Student: Which surface does this nanobody cover on its target, a RanBP2-type domain-containing protein from Fusarium?

Target: MAEKKPAPTIKVRDNLLYWKCNQTLQDNSTCGSFNEIKFNQCKDCKSRRGVGDDGTDAYGTKIAKLVSVNNTKGEELWQYNTEE

Starting nanobody: QVQLQESGGGLVQAGGSLRLSCAVSGIFSGIGATYWYRQAPGKQRELVAIISRLGSTHYADSAKGRFTISRDNTKNTVYLQMDNLKPEDTAVYYCNADYGGSSYWGQGTQVTVSS

Predicted structure:
Amino acid sequence: MAEKKPAPTIKVRDNLLYWKCNQTLQDNSTCGSFNEIKFNQCKDCKSRRGVGDDGTDAYGTKIAKLVSVNNTKGEELWQYNTEE
Amino acid sequence: QVQLQESGGGLVQAGGSLRLSCAVSGIFSGIGATYWYRQAPGKQRELVAIISRLGSTHYADSAKGRFTISRDNTKNTVYLQMDNLKPEDTAVYYCNADYGGSSYWGQGTQVTVSS
């Protein structure tokens, strides 16, 4: 059964505190660095966060996924798993 | 296929130490990013520590200063050293790894800290 999720949004909710870098590295491993949400560059691999990266709360629970990035405007759309 | 096996859990008195191990098999290029989570009965699973593919670490506030995550690529094993354990650390501890776009979990190891 399909889940009813809210529409993607540019809003960064109060509980979206970290993002996990899911960049696939040359050796087919995943970077996996946790980064504070206010920084959009991974502290490890230096990639800017992009489509497919996860947003997490303070407990490391995935609560959102980055689904679109407009690099010209710097806008990022987050798909949250649930309504606020 | 990628498999994770935790070990090292057990019963320990408050103030004691344990070292958990997460052995990773099915990977030929070295261990990627690896995470330790824990879940106590009636609580949500929570992140404890991360070691990224490139070596940076992150710790939940409850673990900072007491727990240390490390990796030995020659043994394909990730460790969680837990010192100064408290009854609040009682939980099943899980290792988790991302590889090739998929996420893999071990079955968990019980840690019980008595007062």
């Amino acid at each position: 059964m399909a889940e009813k999720k809210p529409a993607p949004t540019i809003k960064v909710r109060d509980n979206l505190l970290y993002w996990k870098c899911n960049q696939t590295l040359q050796d087919n491993s995943t970077c996996g660095s946790f980064n504070e949400i206010k920084f959009n560059q991974c502290k490890d691999c230096k990639s800017r966060r992009g489509v497919g990266d996860d947003g997490t709360d303070a407990y490391g629970t995935k609560i959102a996924k980055l689904v679109s990035v407009n690099n010209t405007k710097g806008e990022e759309l987050w798909q949250y798993n649930t309504e606020e | 296929q990628v498999q994770l096996q935790e070990s090292g859990g057990g019963l320990v008195q408050a103030g004691g130490s344990l070292r958990l191990s997460c052995a990773v098999s099915g990977i030929f290029s070295g261990i990627g990013a690896t995470y330790w989570y824990r879940q106590a009965p009636g609580k949500q699973r929570e992140l404890v520590a991360i070691i990224s593919r490139l070596g940076s670490t992150h710790y939940a506030d409850s673990a900072k200063g007491r727990f240390t995550i490390s990796r030995d690529n020659t043994k394909n094993t990730v460790y969680l050293q837990m010192d100064n354990l408290k009854p609040e650390d009682t939980a099943v501890y899980y290792c988790n790894a991302d590889y090739g776009g998929s996420s893999y979990w071990g079955q968990g190891t019980q840690v019980t800290v008595s007062s």

Tutor: It covers strands carrying the target's Tyr18, Lys20 and Gly32 to Phe34, plus loops around Leu25 to Cys31, Asp44 and Tyr59. Numbering is sequential along each chain, without an antibody scheme. All structures and binding effects here are computed, and none is measured.

Student: With the starting nanobody as the parent sequence, is Ser56Tyr + Gly101Asn worth pursuing?

Tutor: No, it is predicted to bind far worse, with no reliable placement on the target. Ser56 in CDR2 hydrogen-bonds to the target's Asp44, while Gly101 in CDR3 has no steady contact. A bulky tyrosine may not fit where serine does, but either substitution could be responsible.

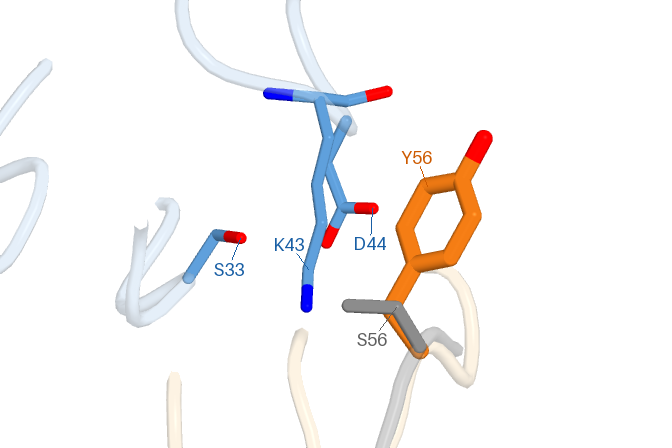
Ser56Tyr laid onto the parent's pose near the target's Ser33, Lys43 and Asp44, with the old side chain gray, the new one orange and target residues blue. Throughout, dashed lines are the polar contacts of just the one model drawn; the text counts only contacts that most of the models share.

Student: How does Arg53Thr + Leu54Ile compare with the parent sequence?

Tutor: Its predicted affinity matches closely, so the parent stays. In CDR2, Thr53 loses arginine's salt bridge to the target's Asp27 and hydrogen bond to Ser29, but bonds to the backbone of Thr30 and Cys31. Ile54 keeps Asp44 while losing Leu25 and Cys45. Elsewhere, the binder's His58 loses its aromatic partners, Tyr35 bonds to the target's Gly32 backbone, and Asp98 pairs with the target's Lys62. Gains may offset losses.

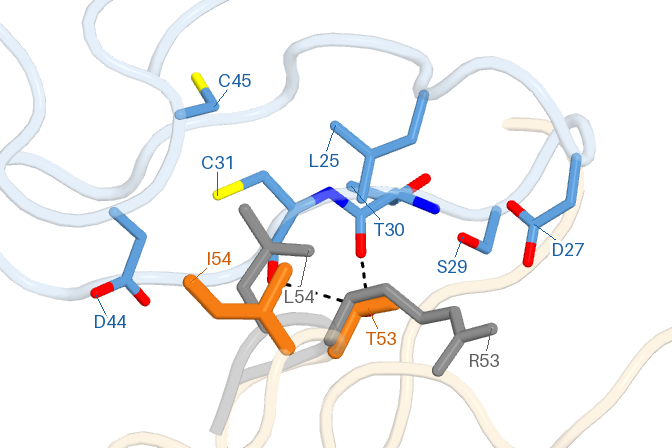
Arg53Thr + Leu54Ile beside the target's Leu25, Asp27, Cys31 and Asp44.

Student: How is binding affected by Arg53Asn alone?

Tutor: Hardly at all in the prediction, and the parent stays. Asparagine gives up the target's Asp27 and Leu25, but keeps the Ser29 hydrogen bond and adds one to the Thr30 backbone. Arginine, threonine and asparagine all bond backbone to backbone with Cys31, which suggests that the salt bridge is dispensable when this pairing holds.

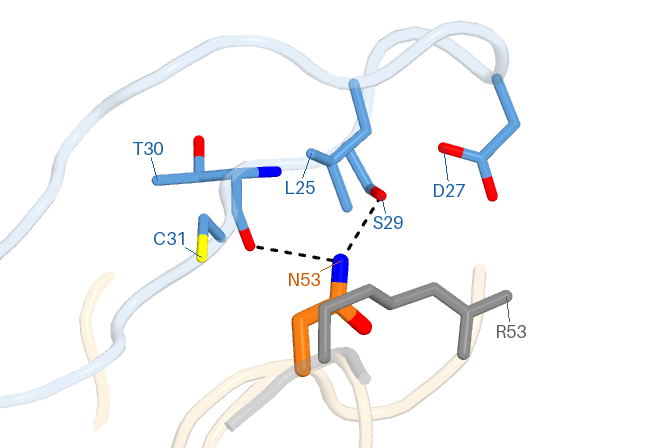
Arg53Asn beside the target's Asp27, Ser29, Thr30 and Cys31.

Student: Is Ile50Asn + Ser52Tyr + Asp98Leu worth pursuing?

Tutor: No, predicted binding is far worse, and no dependable complex emerges. In the parent, Ile50 rests against the target's Phe34, Ser52 hydrogen-bonds to Asp44, and Asp98 in CDR3 forms a salt bridge with Lys20. This design makes a hydrophobic contact polar, enlarges a small residue and removes a charge, so the blame can't be divided.

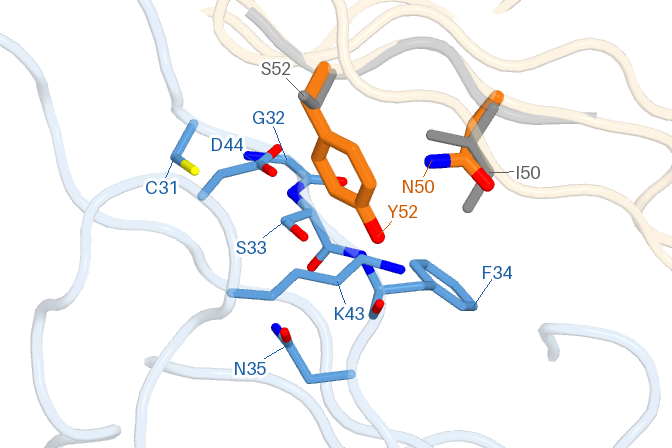
Ser52Tyr and Ile50Asn laid onto the parent's pose near the target's Ser33, Phe34 and Asp44.

Student: Where does Tyr99Pro stand against the parent sequence?

Tutor: About level in predicted affinity, and it isn't kept. Neither residue at this CDR3 position touches the target steadily, and the loop apparently tolerates proline's restricted backbone.

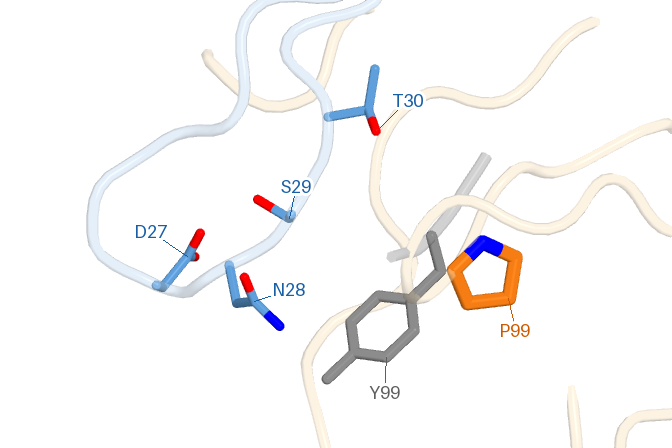
Tyr99Pro with the target's loop from Asp27 to Thr30.

Student: What does His58Phe do to binding?

Tutor: It improves predicted binding and becomes the parent sequence. Both rings at this CDR2 position lie against the target's Tyr18 and Phe34. With the partners unchanged, the likely explanation is that a nonpolar ring suits this aromatic patch better than polar histidine.

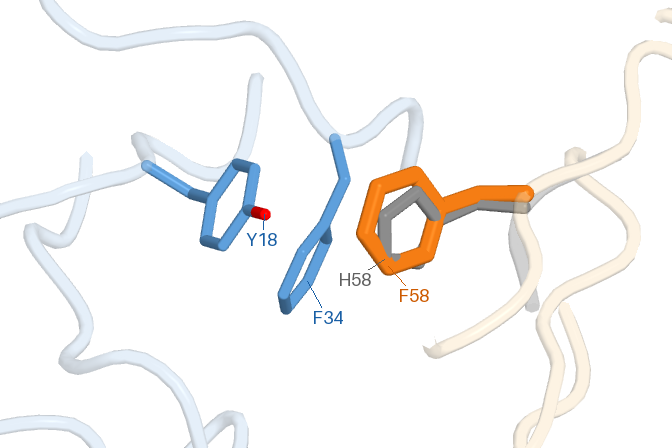
His58Phe beside the target's Tyr18 and Phe34.

Student: Is Asp98Glu worth pursuing?

Tutor: Not on this parent: it is predicted to bind far worse. Asp98 pairs with the target's Lys20, whereas the glutamate design has no trustworthy binding position. The charge is preserved and the side chain only a little longer, so the size of the loss is hard to explain.

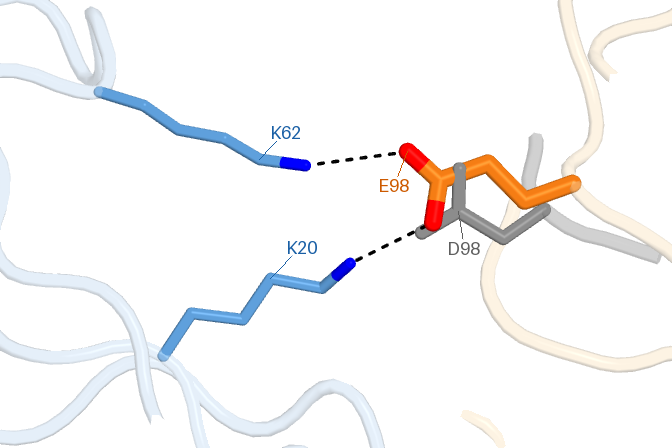
Asp98Glu with the target's Lys20 and Lys62.

Student: How does Ala33Pro compare?

Tutor: It outperforms the parent in the prediction and replaces it. Ala33 in CDR1 touches only the target's Gly32, while proline extends across Thr30, Cys31 and Gly32. Glycine leaves the target's backbone exposed, and a compact ring can plausibly sit close against it while stiffening CDR1.

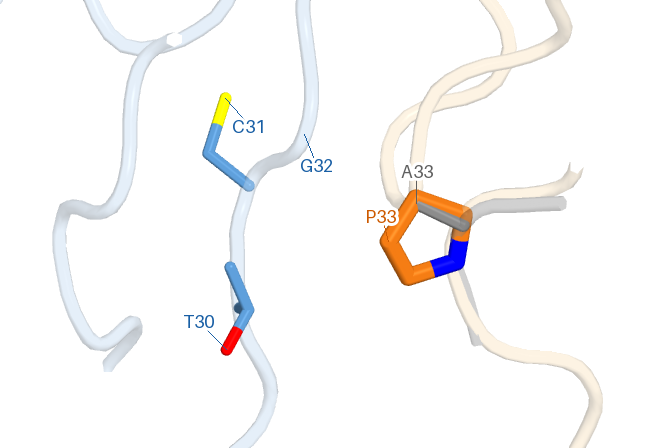
Ala33Pro beside the target's Thr30, Cys31 and Gly32.

Student: How is binding affected by Gly100Leu?

Tutor: Negatively, by prediction, so Gly100 stays. Neither residue at this CDR3 position has a lasting target contact, though the binder's Pro33 loses touch with the target's Cys31. The loop may need glycine's flexibility, but the contacts don't settle it.

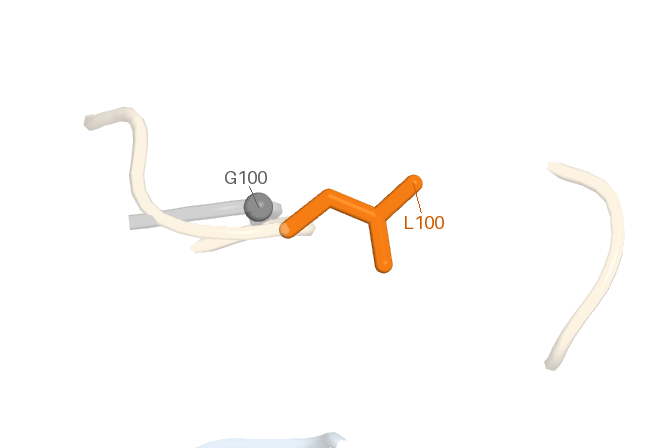
Gly100Leu, with no target residue close enough to draw.

Student: Is Tyr35Phe + Ser52Asn + Leu54Ser worth pursuing?

Tutor: No, it is expected to bind far worse, and its placement is uncertain. In the parent, Tyr35 in CDR1 touches the target's Lys20 and Phe34 and hydrogen-bonds to the Gly32 backbone, which phenylalanine's side chain cannot do. Ser52 bonds to Asp44, and Leu54 covers Leu25, Asp44 and Cys45, a span serine is probably too small for. Any of these changes could matter.

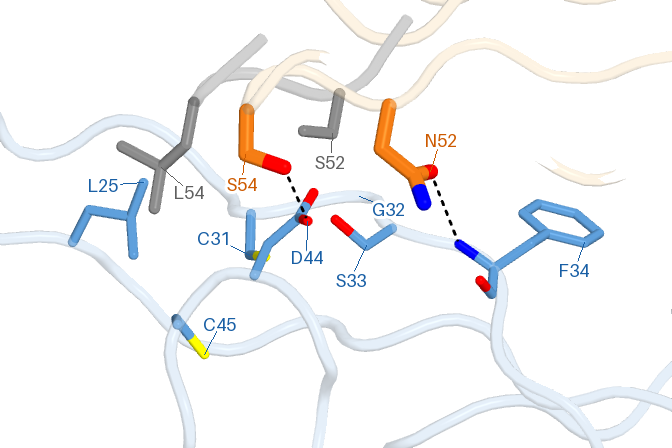
Ser52Asn and Leu54Ser with the target's Leu25, Ser33, Asp44 and Cys45.

Student: How does Thr34Met compare with the parent sequence?

Tutor: It falls short in predicted affinity and is set aside. Neither residue at this CDR1 position contacts the target steadily. The binder's Ser56 gains a hydrogen bond to the target's Ser33, but Pro33 loses Cys31, and framework residues Gln44 and Glu46 lose Tyr59. Any effect seems indirect.

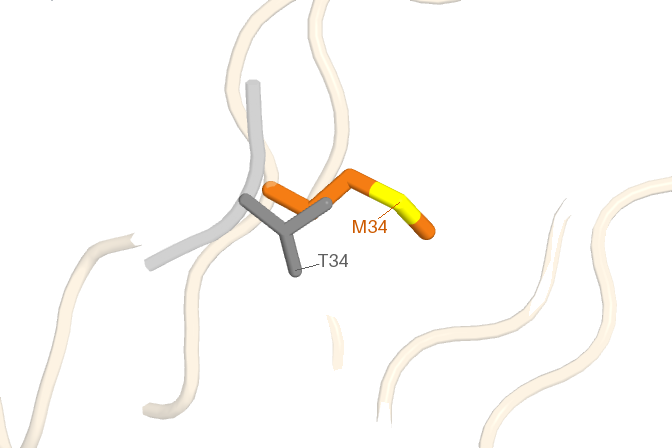
Thr34Met, with no target residue near enough to show.

Student: What happens to binding with Ile31Val + Asp98Glu?

Tutor: It is predicted to improve, and both substitutions enter the parent sequence. Position 31 in CDR1 has no steady contact either way, and Glu98 keeps the salt bridge to the target's Lys20. The binder's Ser52 gains Gly32 and Ser56 bonds to Ser33, while the Pro33 contact with Cys31 and the Gln44 and Glu46 contacts with Tyr59 disappear.

Asp98Glu fares badly in the earlier design, which lacks both Pro33 and Val31, so its effect appears to depend on context. Neither substitution can take the credit alone.

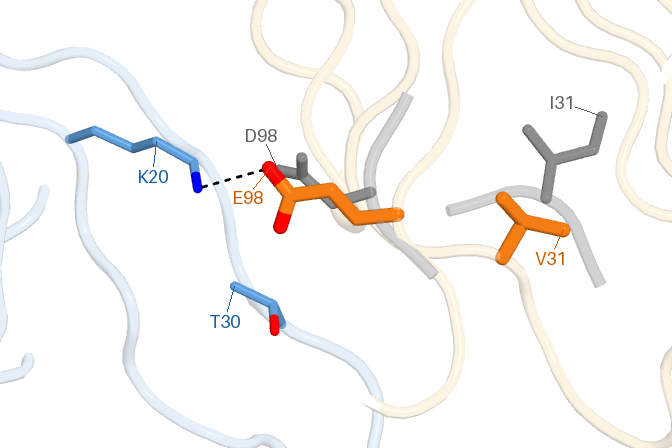
Ile31Val + Asp98Glu with the target's Lys20 and Thr30.

Student: Is Pro33Ala + Arg53His + Gly55Lys worth pursuing?

Tutor: No, computed binding is far worse, with no convincing arrangement of the complex. The design removes the proline lying against the target's Thr30 and Gly32, replaces the arginine reaching Asp27, and puts lysine where Gly55 in CDR2 grazes Asp44. Lysine might seem to suit that acid, but losing glycine could distort the turn. These effects can't be separated.

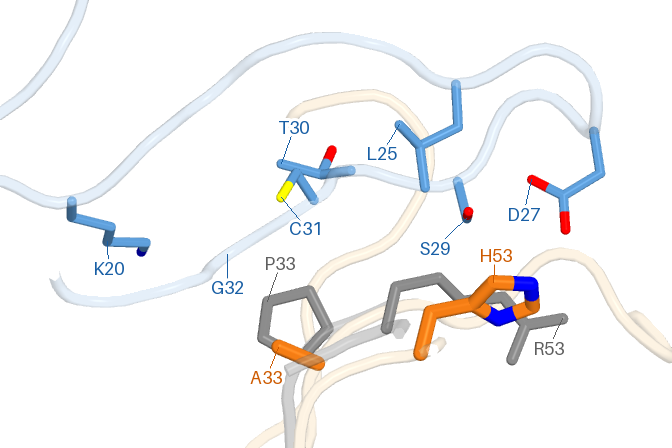
Arg53His and Pro33Ala with the target's Asp27, Thr30, Cys31 and Gly32.

Student: How does Tyr35Arg + Ile50Val compare?

Tutor: It falls far short of the parent in the prediction. Tyr35 only brushes the target's Lys20 in this parent, and arginine puts another positive charge close to it. Val50 still touches Phe34, and the binder's Leu47 gains Gly60. Repulsion is the likeliest cause, although the smaller valine may contribute.

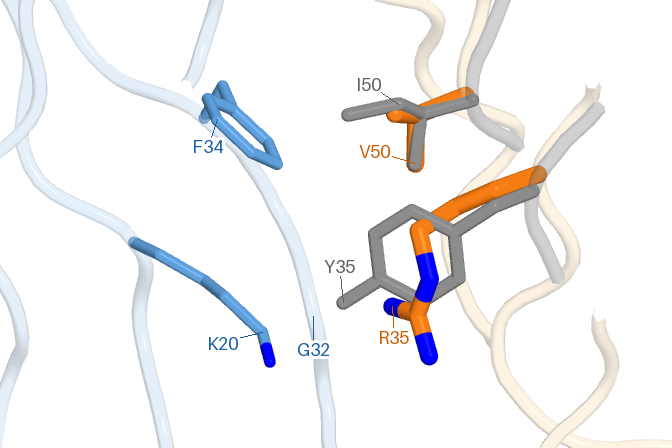
Tyr35Arg + Ile50Val beside the target's Lys20, Gly32 and Phe34.

Student: How is binding affected by Phe28Thr?

Tutor: Predicted binding weakens, so Phe28 stays. Neither residue keeps a contact with the target, leaving the loss unexplained at the interface. The large ring may help support the shape of CDR1.

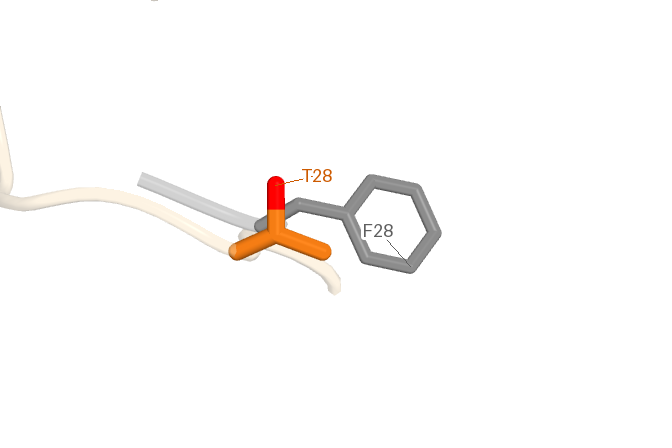
Phe28Thr, with no target residue within drawing distance.

Student: Is Thr34Met + Ser102Gly + Ser103Gly worth pursuing?

Tutor: Yes, it is predicted to bind better and becomes the parent sequence. None of these positions touches the target steadily, before or after, but the binder's Phe58 gains the target's Tyr59. The glycines may let CDR3 settle differently. Thr34Met alone is unfavorable on an earlier parent, so the gain belongs to the combination in this context.

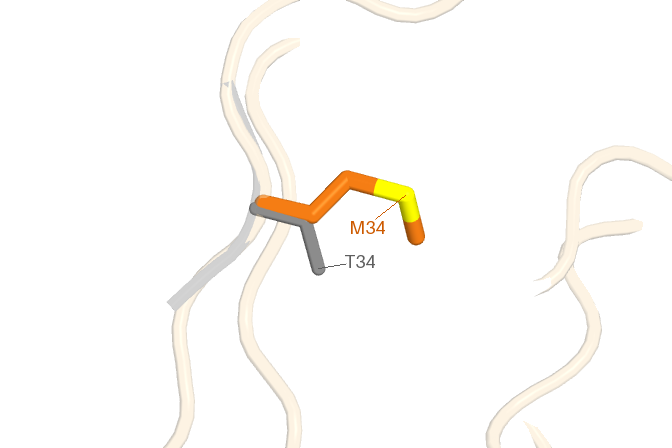
Thr34Met, with no target residue close enough to draw.

Student: Where does Ser52Pro stand against the parent sequence?

Tutor: Below it in predicted affinity, so serine stays. Proline still lies against the target's Gly32 and Ser33, but has no hydroxyl to bond with Asp44. The binder's Ser56 also trades its hydrogen bond to Ser33 for contact with Lys43 and a backbone bond to Asp44. The serine hydroxyl probably matters, though proline may also strain CDR2.

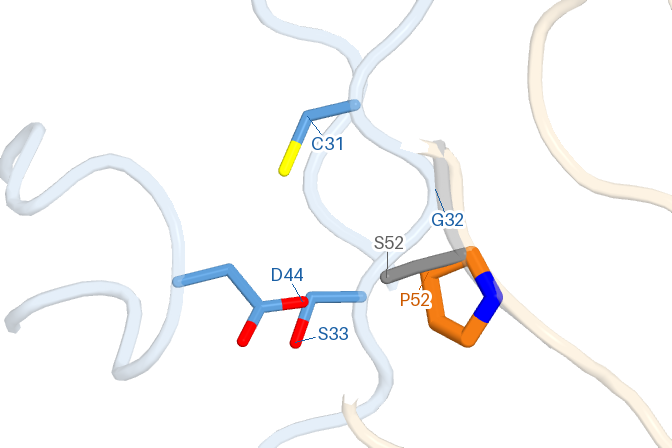
Ser52Pro beside the target's Gly32, Ser33 and Asp44.

Student: What does Phe58Tyr do to binding?

Tutor: It lowers predicted binding and isn't kept. Phe58 touches the target's Tyr18, Phe34, Tyr59 and Gly60. Tyrosine retains only Tyr18 and adds a hydrogen bond to the Ala58 backbone. Accommodating the hydroxyl seems to draw the ring off the patch, and histidine's weaker showing also fits a preference for a nonpolar ring.

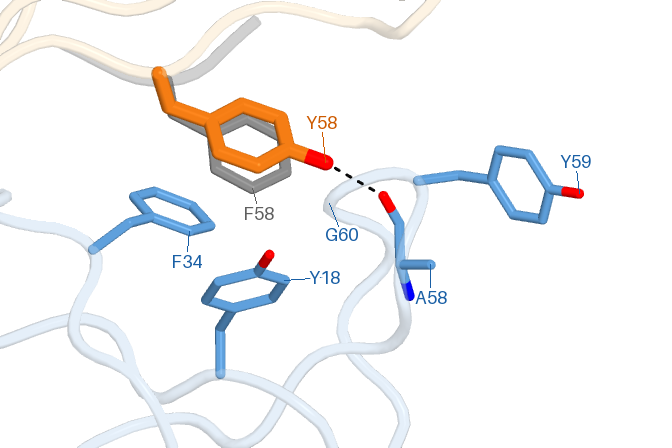
Phe58Tyr with the target's Tyr18, Phe34, Ala58, Tyr59 and Gly60.

Student: Is Pro33Ala by itself worth pursuing?

Tutor: No, it is predicted to bind worse, so proline stays. Pro33 sits snugly against the target's Thr30 and Gly32, which alanine only skims. This isolated reversal agrees with the earlier gain from Ala33Pro.

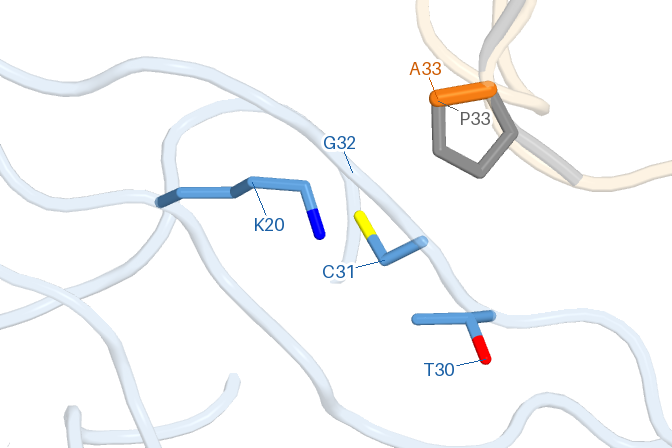
Pro33Ala beside the target's Thr30, Cys31 and Gly32.

Student: Which design is best overall?

Tutor: The one carrying Ile31Val + Ala33Pro + Thr34Met + His58Phe + Asp98Glu + Ser102Gly + Ser103Gly. It is predicted to bind far better than the starting nanobody, with a confidently modelled interface.

Its sequence is: QVQLQESGGGLVQAGGSLRLSCAVSGIFSGVGPMYWYRQAPGKQRELVAIISRLGSTFYADSAKGRFTISRDNTKNTVYLQMDNLKPEDTAVYYCNAEYGGGGYWGQGTQVTVSS

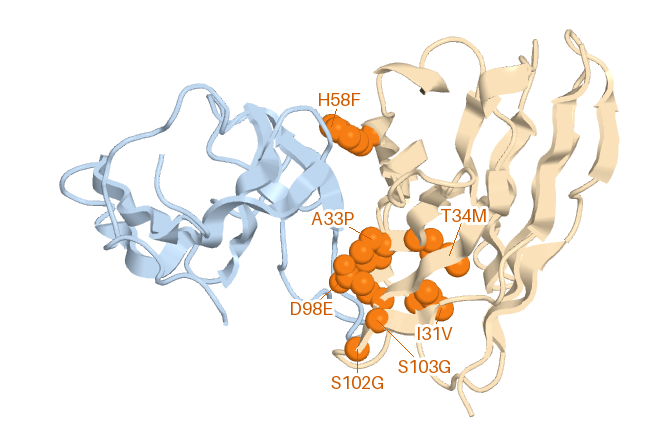
The whole final complex, with the target pale blue, the binder pale orange and side chains that differ from the start as orange spheres.

Student: So what does this target want from a binder?

Tutor: The predictions favor close-fitting nonpolar rings: Phe58 on the target's Tyr18 and Phe34 patch, and Pro33 against its Thr30 and Gly32. These have the clearest support from single substitutions.

CDR2 carries most of the interface. Small, polar Ser52 and Ser56 bond to the target's Asp44, while hydrophobic Ile50 and Leu54 cover Phe34 and Leu25, although only Ser52 among these is changed on its own. Position 53 pairs with the target's Cys31 backbone and tolerates a shorter polar side chain. An acid at binder position 98 meets the target's Lys20, with the preferred length apparently depending on the surrounding sequence.

The predictions disfavor polar rings at binder position 58, proline at 52 and, on evidence from combined substitutions, bulky residues at 52 or 56 and positive charge near the target's Lys20. They also favor keeping the binder's Phe28 and Gly100, even though neither has a steady contact with the target.